# Substitutions at the interface of a minibinder and a DUF6957 protein

The surface that the binder covers brings together the target's N-terminal helix, a short helix near its C-terminus, a strand and several loops. The helices present mostly hydrophobic side chains, while the strand and loops add aromatic rings, backbone groups and acidic residues. The target is a DUF6957 domain-containing protein from Pseudomonadota, and the sequence used may be a single domain of it.

Target sequence: MDLTRLAKLFGGQGTPIDGCSLSAKEAALSAQEKYAPRPYCLVSDWTILDLEVNSDELMALHTRGLEPVLVYAPCVVLDSRGRYQPGDWVRTSFQIGFESSGFFLTKNTVYVLLGRGNRQWITIDDLDALVGQ

Starting minibinder, 78 residues: MTEKEKEILELLDIAQKYANGFTPNSEAYKKSVKIIELLRQRSKGEITKEEQEEEAKKVPGKGRIMELLVKQVQKELQ

Computed backbone of the complex, before any changes:
Amino acid sequence: MDLTRLAKLFGGQGTPIDGCSLSAKEAALSAQEKYAPRPYCLVSDWTILDLEVNSDELMALHTRGLEPVLVYAPCVVLDSRGRYQPGDWVRTSFQIGFESSGFFLTKNTVYVLLGRGNRQWITIDDLDALVGQ
Amino acid sequence: MTEKEKEILELLDIAQKYANGFTPNSEAYKKSVKIIELLRQRSKGEITKEEQEEEAKKVPGKGRIMELLVKQVQKELQ
């Protein structure tokens, strides 16, 4: 495992990007109003991960209605279904949509990207190192 | 300094740079800095392995990257 690479990738070196400017309470209400009954998860200090894929892989994802984009967050603020406790980390499944107001949509969950975060490219090996050990 | 001491200092520097990427005064930042300080104290002989590990248990949910960095530093301190 290349810990130096992982720490650099997630150490604030990505492109800064603004997420959701709402308070946690307002964000939870908005997510519920817009996307119920889909569960929501509020996160902070998040990184949007653009996954490097080849043309065949991209086509396979697009056929499934997915983009090669994920989010890593070291800090869950609130999960509507109690799947995560405050302070837990999360890595999402693939994006199906993303609202510029900071609402990152996956098939099963709306992730609200609170405040500011980063966006950066990763490889499949980087993703495996993060989650799989 | 020895190669192990150099490697430990390099890992701690990487961990600090990583922690500095969090929002100032965020929970993630505060947890990371506390964990790094415990490891620095242990590397200097200011606290024991047992003391460092006991205090580290009081800092839950430090995130995946910090968890991996801590494990590597502890391995080098063995």

All structures and binding effects described here are computed, and however plausible, they have not been measured. Each candidate is made from the best design so far and compared with it.

## The binder's first helix and the loop after it

The first candidate combines Y to F at position 18 with T to M at position 23, and computed binding goes down. In the starting design, binder Y18 in helix 1 rests against target A7, F10 and G11, while binder T23 in the following loop hydrogen-bonds to target D45, partly through backbone. The candidate cannot be placed reliably on the target. Both substitutions remove a hydroxyl, and the one near D45 may matter, but their effects cannot be separated.

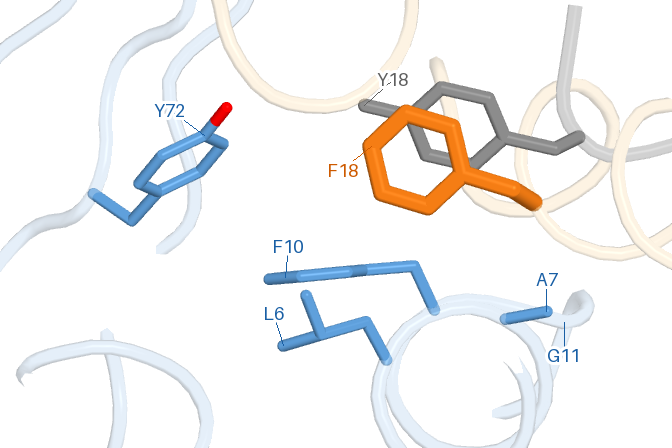
Y to F at position 18 beside target L6, A7, F10, G11 and Y72, with the old side chain gray, the new one orange and target residues blue. Only one of the repeated predictions is pictured each time, with dashes for its possible hydrogen bonds; only those that persist from model to model count as bonds in the text.

F to M at position 22 is predicted to strengthen binding and is carried forward. In this binder loop, methionine lies against target D45 and P74, as phenylalanine does. The binder shifts, however: its L11 gains contact with target L3, L6 and A7, while its Y18 leaves A7 and G11. A flexible side chain in place of a rigid ring may let helix 1 settle better against the target's N-terminal helix.

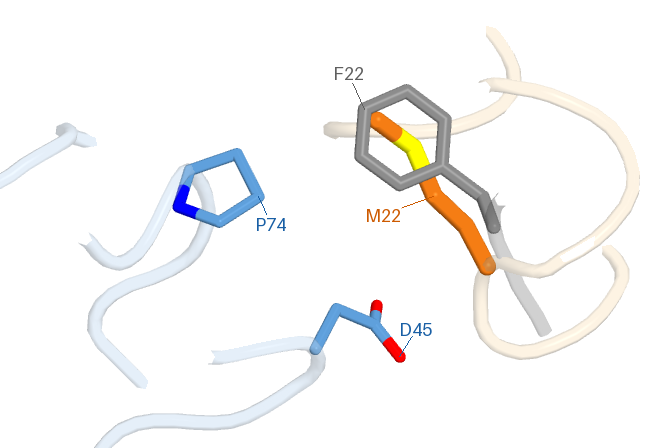
F to M at position 22, with target D45 and P74.

With E to L at position 7, the candidate is a poorer predicted binder. Binder E7 in helix 1 only grazes target L3, and with leucine there is no dependable model of the complex. So slight a contact does not explain the loss.

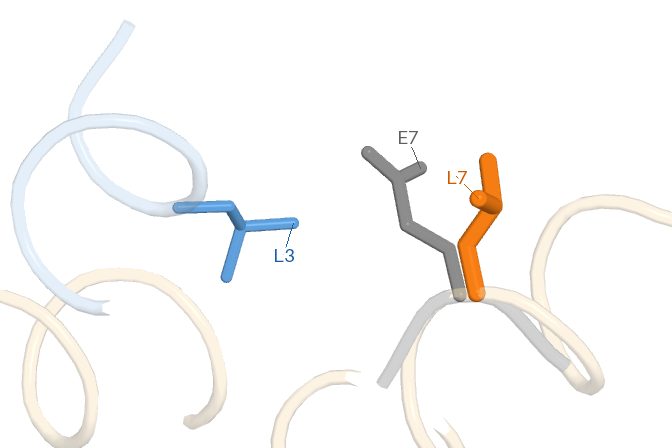
E to L at position 7 near target L3, with the candidate laid onto the earlier design's pose.

M to R at position 22 is predicted to be harmful, so methionine stays. Binder M22 touches target D45 and P74, whereas the arginine candidate has no well-defined placement. Although arginine could in principle pair with D45, the site seems better suited to a nonpolar side chain beside the proline ring.

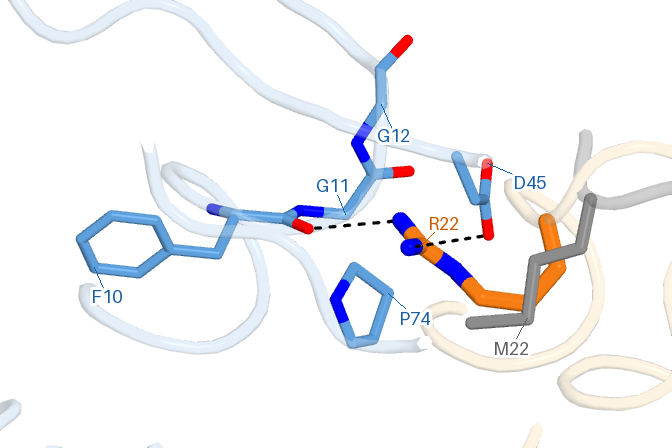
M to R at position 22, with target F10, G11, G12, D45 and P74.

## The binder's fourth helix and its neighbours

Q to E at position 72 is predicted to weaken binding. Binder Q72 in helix 4 sits against target D2 and L6, and after the substitution the binder's position becomes uncertain. Glutamate has nearly the shape of glutamine but carries a negative charge, so repulsion from D2 is a likely cause.

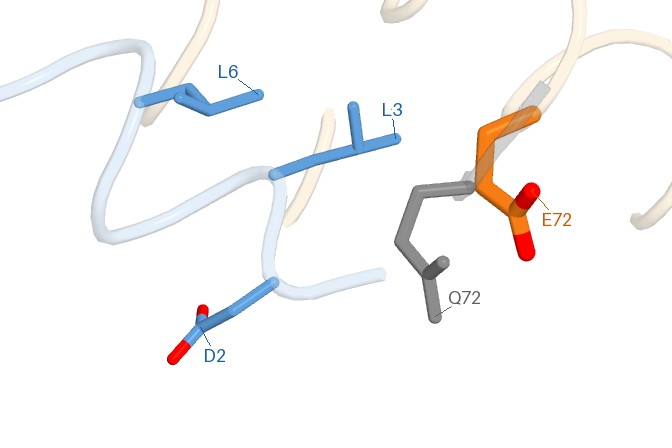
Q to E at position 72, with target D2, L3 and L6.

After G to K at position 61, computed binding goes up, and the lysine is kept. Binder G61, in the loop before helix 4, scarcely reaches target G87. K61 extends to target D88, lying against it and forming a salt bridge. The gain probably comes from pairing with a charge that glycine has no side chain to reach.

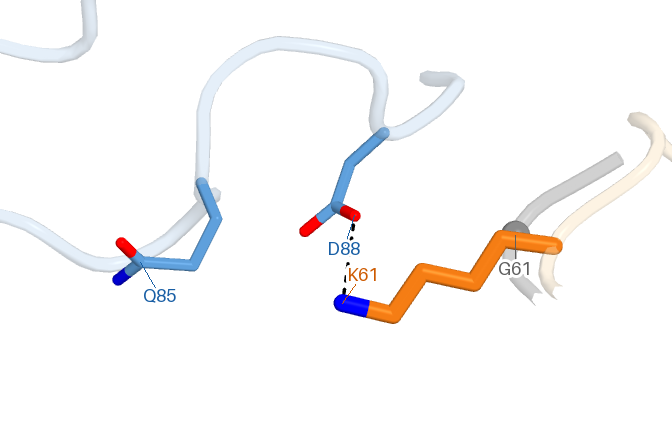
G to K at position 61, with target Q85 and D88.

A to Q at position 28, together with I to L at position 65, gives a far better predicted binder, and both substitutions are carried forward. Binder Q28 in helix 2 keeps the alanine's contact with target P74. In helix 4, L65 retains the isoleucine's contacts with target F10, Y72 and L130, and adds contact with L9 and a backbone hydrogen bond to Y72.

Elsewhere, binder K61 now meets target G87, and binder L68 trades target A129 for M1 and L130. Binder M22 loses target P74, and binder R64 loses its hydrogen bond to the backbone of target A129. Leucine branches farther from the backbone than isoleucine and may fit both the helix and this hydrophobic patch better, but neither substitution is tested alone, so the credit belongs to the pair.

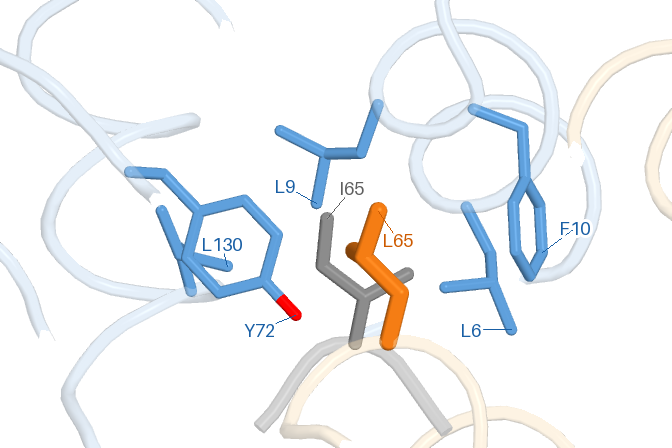
I to L at position 65, with target L6, L9, F10, Y72 and L130.

L to V at position 69 is predicted to weaken binding greatly. Either side chain at this helix 4 position touches target L6 and F10. With valine, however, binder L68 loses target L130 and gains L6, and binder L11 loses target L3. Valine is shorter and less favorable in helices, so it may reach the same partners only at a cost to the surrounding fit.

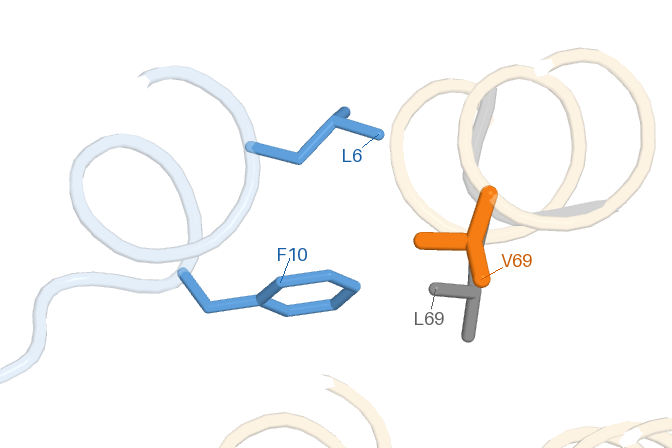
L to V at position 69, with target L6 and F10.

G to N at position 63 makes computed binding go down. Binder G63, in the loop before helix 4, only brushes target Y72, P74 and W89, while asparagine hydrogen-bonds to Y72 and presses against the other two. Binder M22 regains target P74, binder Q28 exchanges P74 for a hydrogen bond to the backbone of target G87, and binder K61 loses G87. The added contacts do not account for the outcome; perhaps the loop needs glycine's small size or backbone freedom.

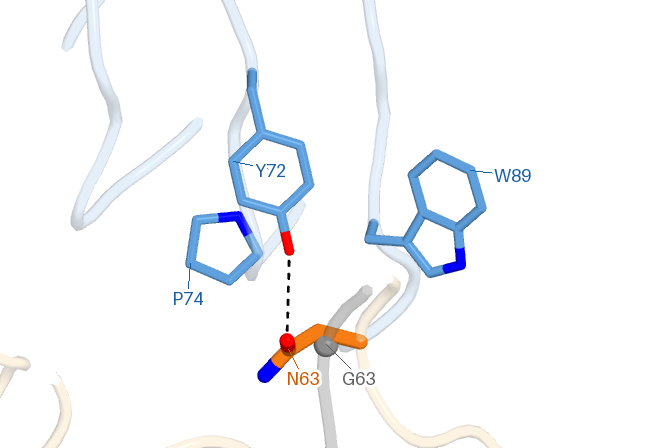
G to N at position 63, with target Y72, P74 and W89.

## The edge beside the target's N-terminus

Q to E at position 72, now made in a design carrying Q28, K61 and L65, is predicted to be very harmful. Binder Q72 lies against target M1, D2 and L6, but glutamate holds no consistent contact. Binder L11 also loses target F10, and binder R64 loses its hydrogen bonds to the backbone of target L130 and G132. Repulsion from D2 would fit the results in both backgrounds.

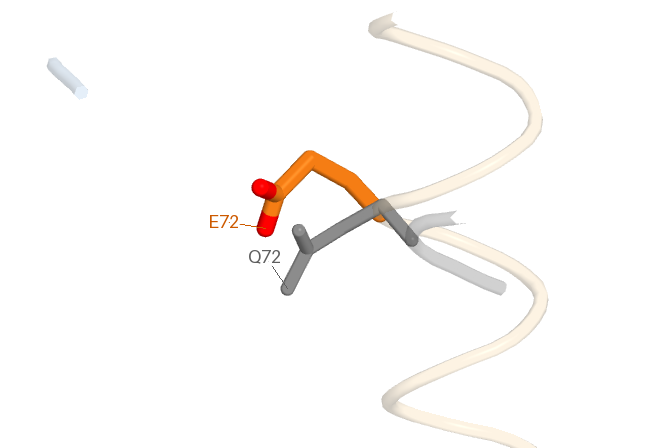
Q to E at position 72, with the earlier binder laid onto the new pose.

With E to I at position 7, computed binding goes down sharply. Binder E7 again makes only glancing contact with target L3, and the isoleucine candidate finds no reliable placement. Since leucine also fares worse here, glutamate may serve the binder itself, perhaps by supporting helix 1 or keeping its surface polar. The contacts alone offer no explanation.

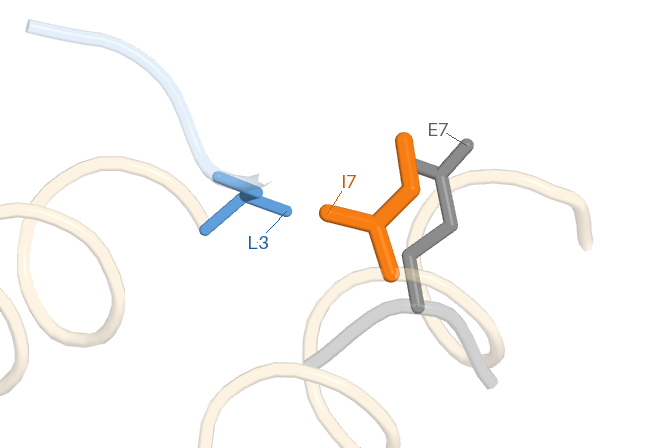
E to I at position 7 near target L3, with the candidate overlaid on the earlier design's pose.

## The aromatic patch around target F10, Y72 and W89

A candidate carrying R to N at position 64 and L to M at position 69 is a poorer predicted binder. In helix 4, N64 keeps the arginine's contacts with target Y72 and W89 and the backbone hydrogen bonds involving Y72 and L130. It no longer rests against L130 or bonds to the backbone of target G132. Binder M69 meets target L6 and F10, as leucine does. Binder I14 gains target F10, binder L68 gains target Q133, and binder Q72 loses target M1. Asparagine's shorter reach could explain the decline, but methionine may contribute too.

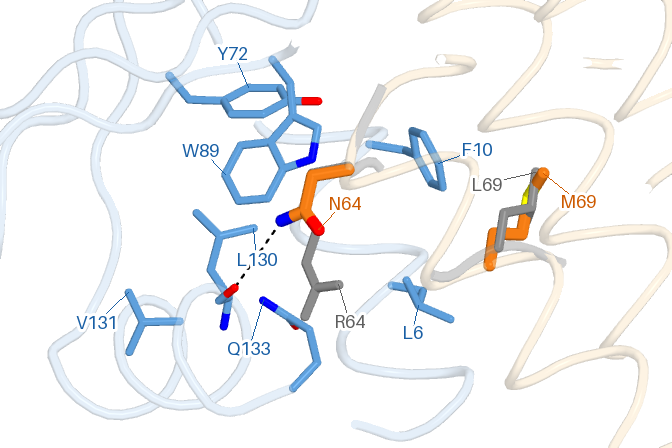
R to N at position 64 and L to M at position 69, with target L6, F10, Y72, W89, L130, V131 and Q133.

L to F at position 65 is predicted to weaken binding. Like leucine, phenylalanine contacts target L9, F10, Y72 and L130 and keeps the backbone hydrogen bond to Y72. Binder R64 gains a hydrogen bond to the backbone of target A129, but binder L11, K61 and L68 lose target F10, G87 and M1, respectively. The bulkier ring may push these parts of the interface apart.

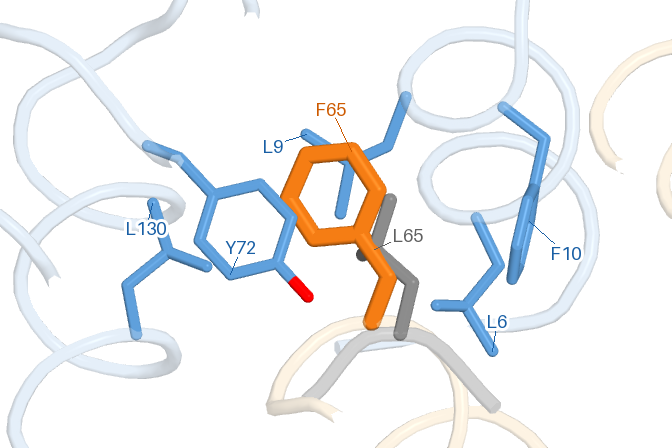
L to F at position 65, with target L6, L9, F10, Y72 and L130.

## The target's acidic loops

S to R at position 26 is predicted to be harmful. Binder S26, in the loop before helix 2, has only marginal contact with target D45, whereas arginine forms a salt bridge with it. That contact does not explain the result. The bridge may fail to repay the cost of immobilizing a long side chain and removing water from both charges.

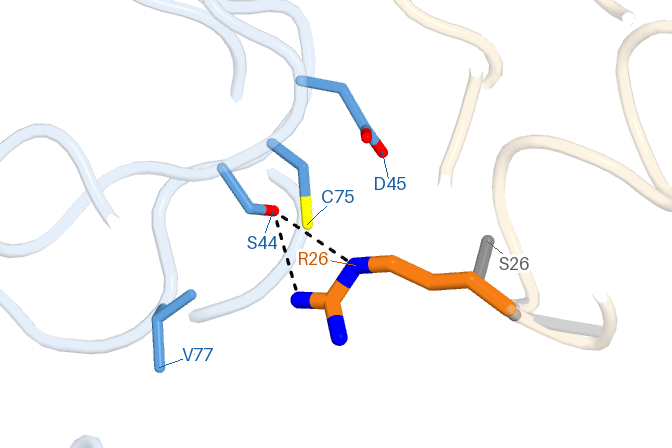
S to R at position 26, with target S44, D45, C75 and V77.

K to D at position 61 yields a far poorer predicted binder. Binder K61 lies along target G87 and pairs with D88, while the aspartate candidate cannot be positioned with confidence. Reversing the charge probably turns attraction into repulsion, which agrees with lysine's advantage over glycine.

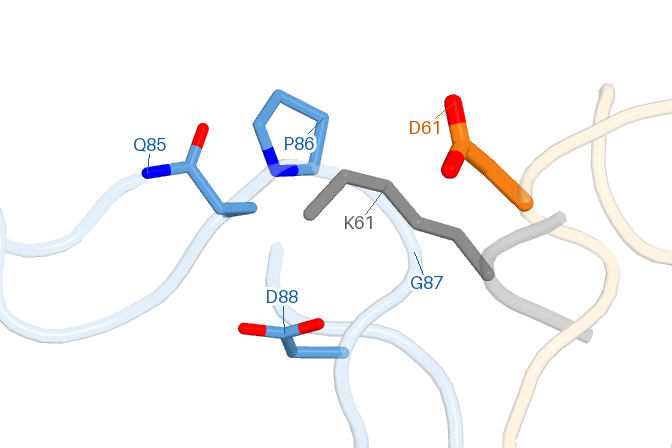
K to D at position 61, with target Q85, P86, G87 and D88.

## The contact at target A7

I to V at position 14 is predicted to be harmless, leaving computed binding about the same. Both side chains in binder helix 1 touch target A7, which suggests that isoleucine's extra carbon adds little. The best design so far keeps I14.

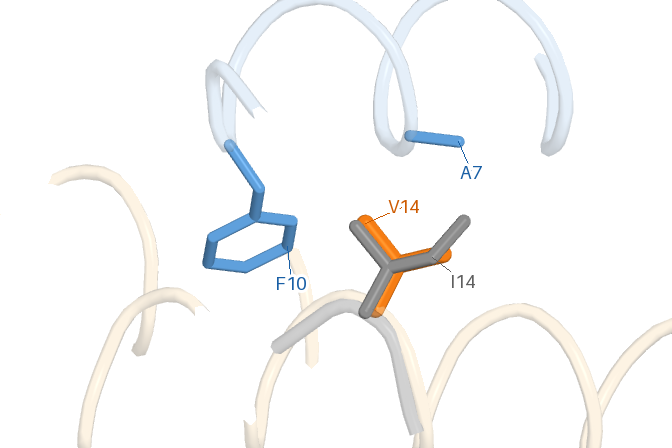
I to V at position 14, with target A7 and F10.

## The whole interface

The best design overall carries F to M at position 22, A to Q at position 28, G to K at position 61 and I to L at position 65. It is a far better predicted binder than the starting design, and its interface is modelled with confidence.

Final sequence: MTEKEKEILELLDIAQKYANGMTPNSEQYKKSVKIIELLRQRSKGEITKEEQEEEAKKVPKKGRLMELLVKQVQKELQ

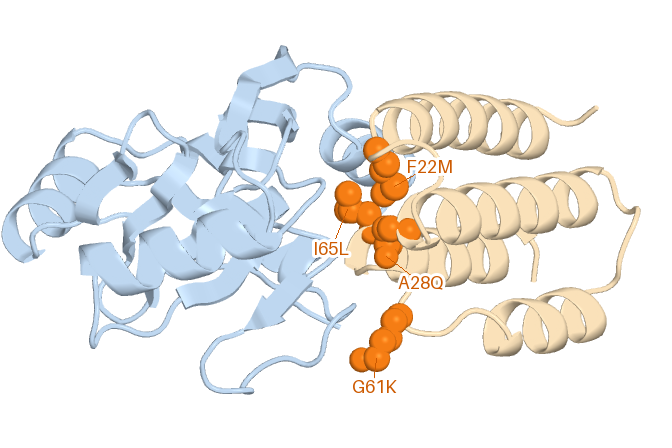
The whole final complex, with the target pale blue, the binder pale orange and side chains that differ from the start as orange spheres.

The predictions favor a closely fitted hydrophobic center, with binder L11, L65 and L69 together covering target L6, L9, F10 and L130, supported by binder A15, Y18, M66 and L68. Leucine is preferred to phenylalanine at position 65 and strongly preferred to valine at 69, whereas position 14 accepts isoleucine or valine.

Around this center, the favored binder has a positive side chain at 61 for target D88, a flexible nonpolar one at 22, and neutral glutamine at 72 beside target D2. It also has T23 bonding to target D45, Q28 against target P74, and a long R64 reaching the target's C-terminal backbone, although none of these three is tested alone.

The predictions argue against negative charge at binder positions 61 and 72, arginine at 22 or 26, leucine or isoleucine in place of E7, and asparagine in place of G63. As positions 26 and 63 show, a new salt bridge or hydrogen bond is not by itself enough to raise computed binding.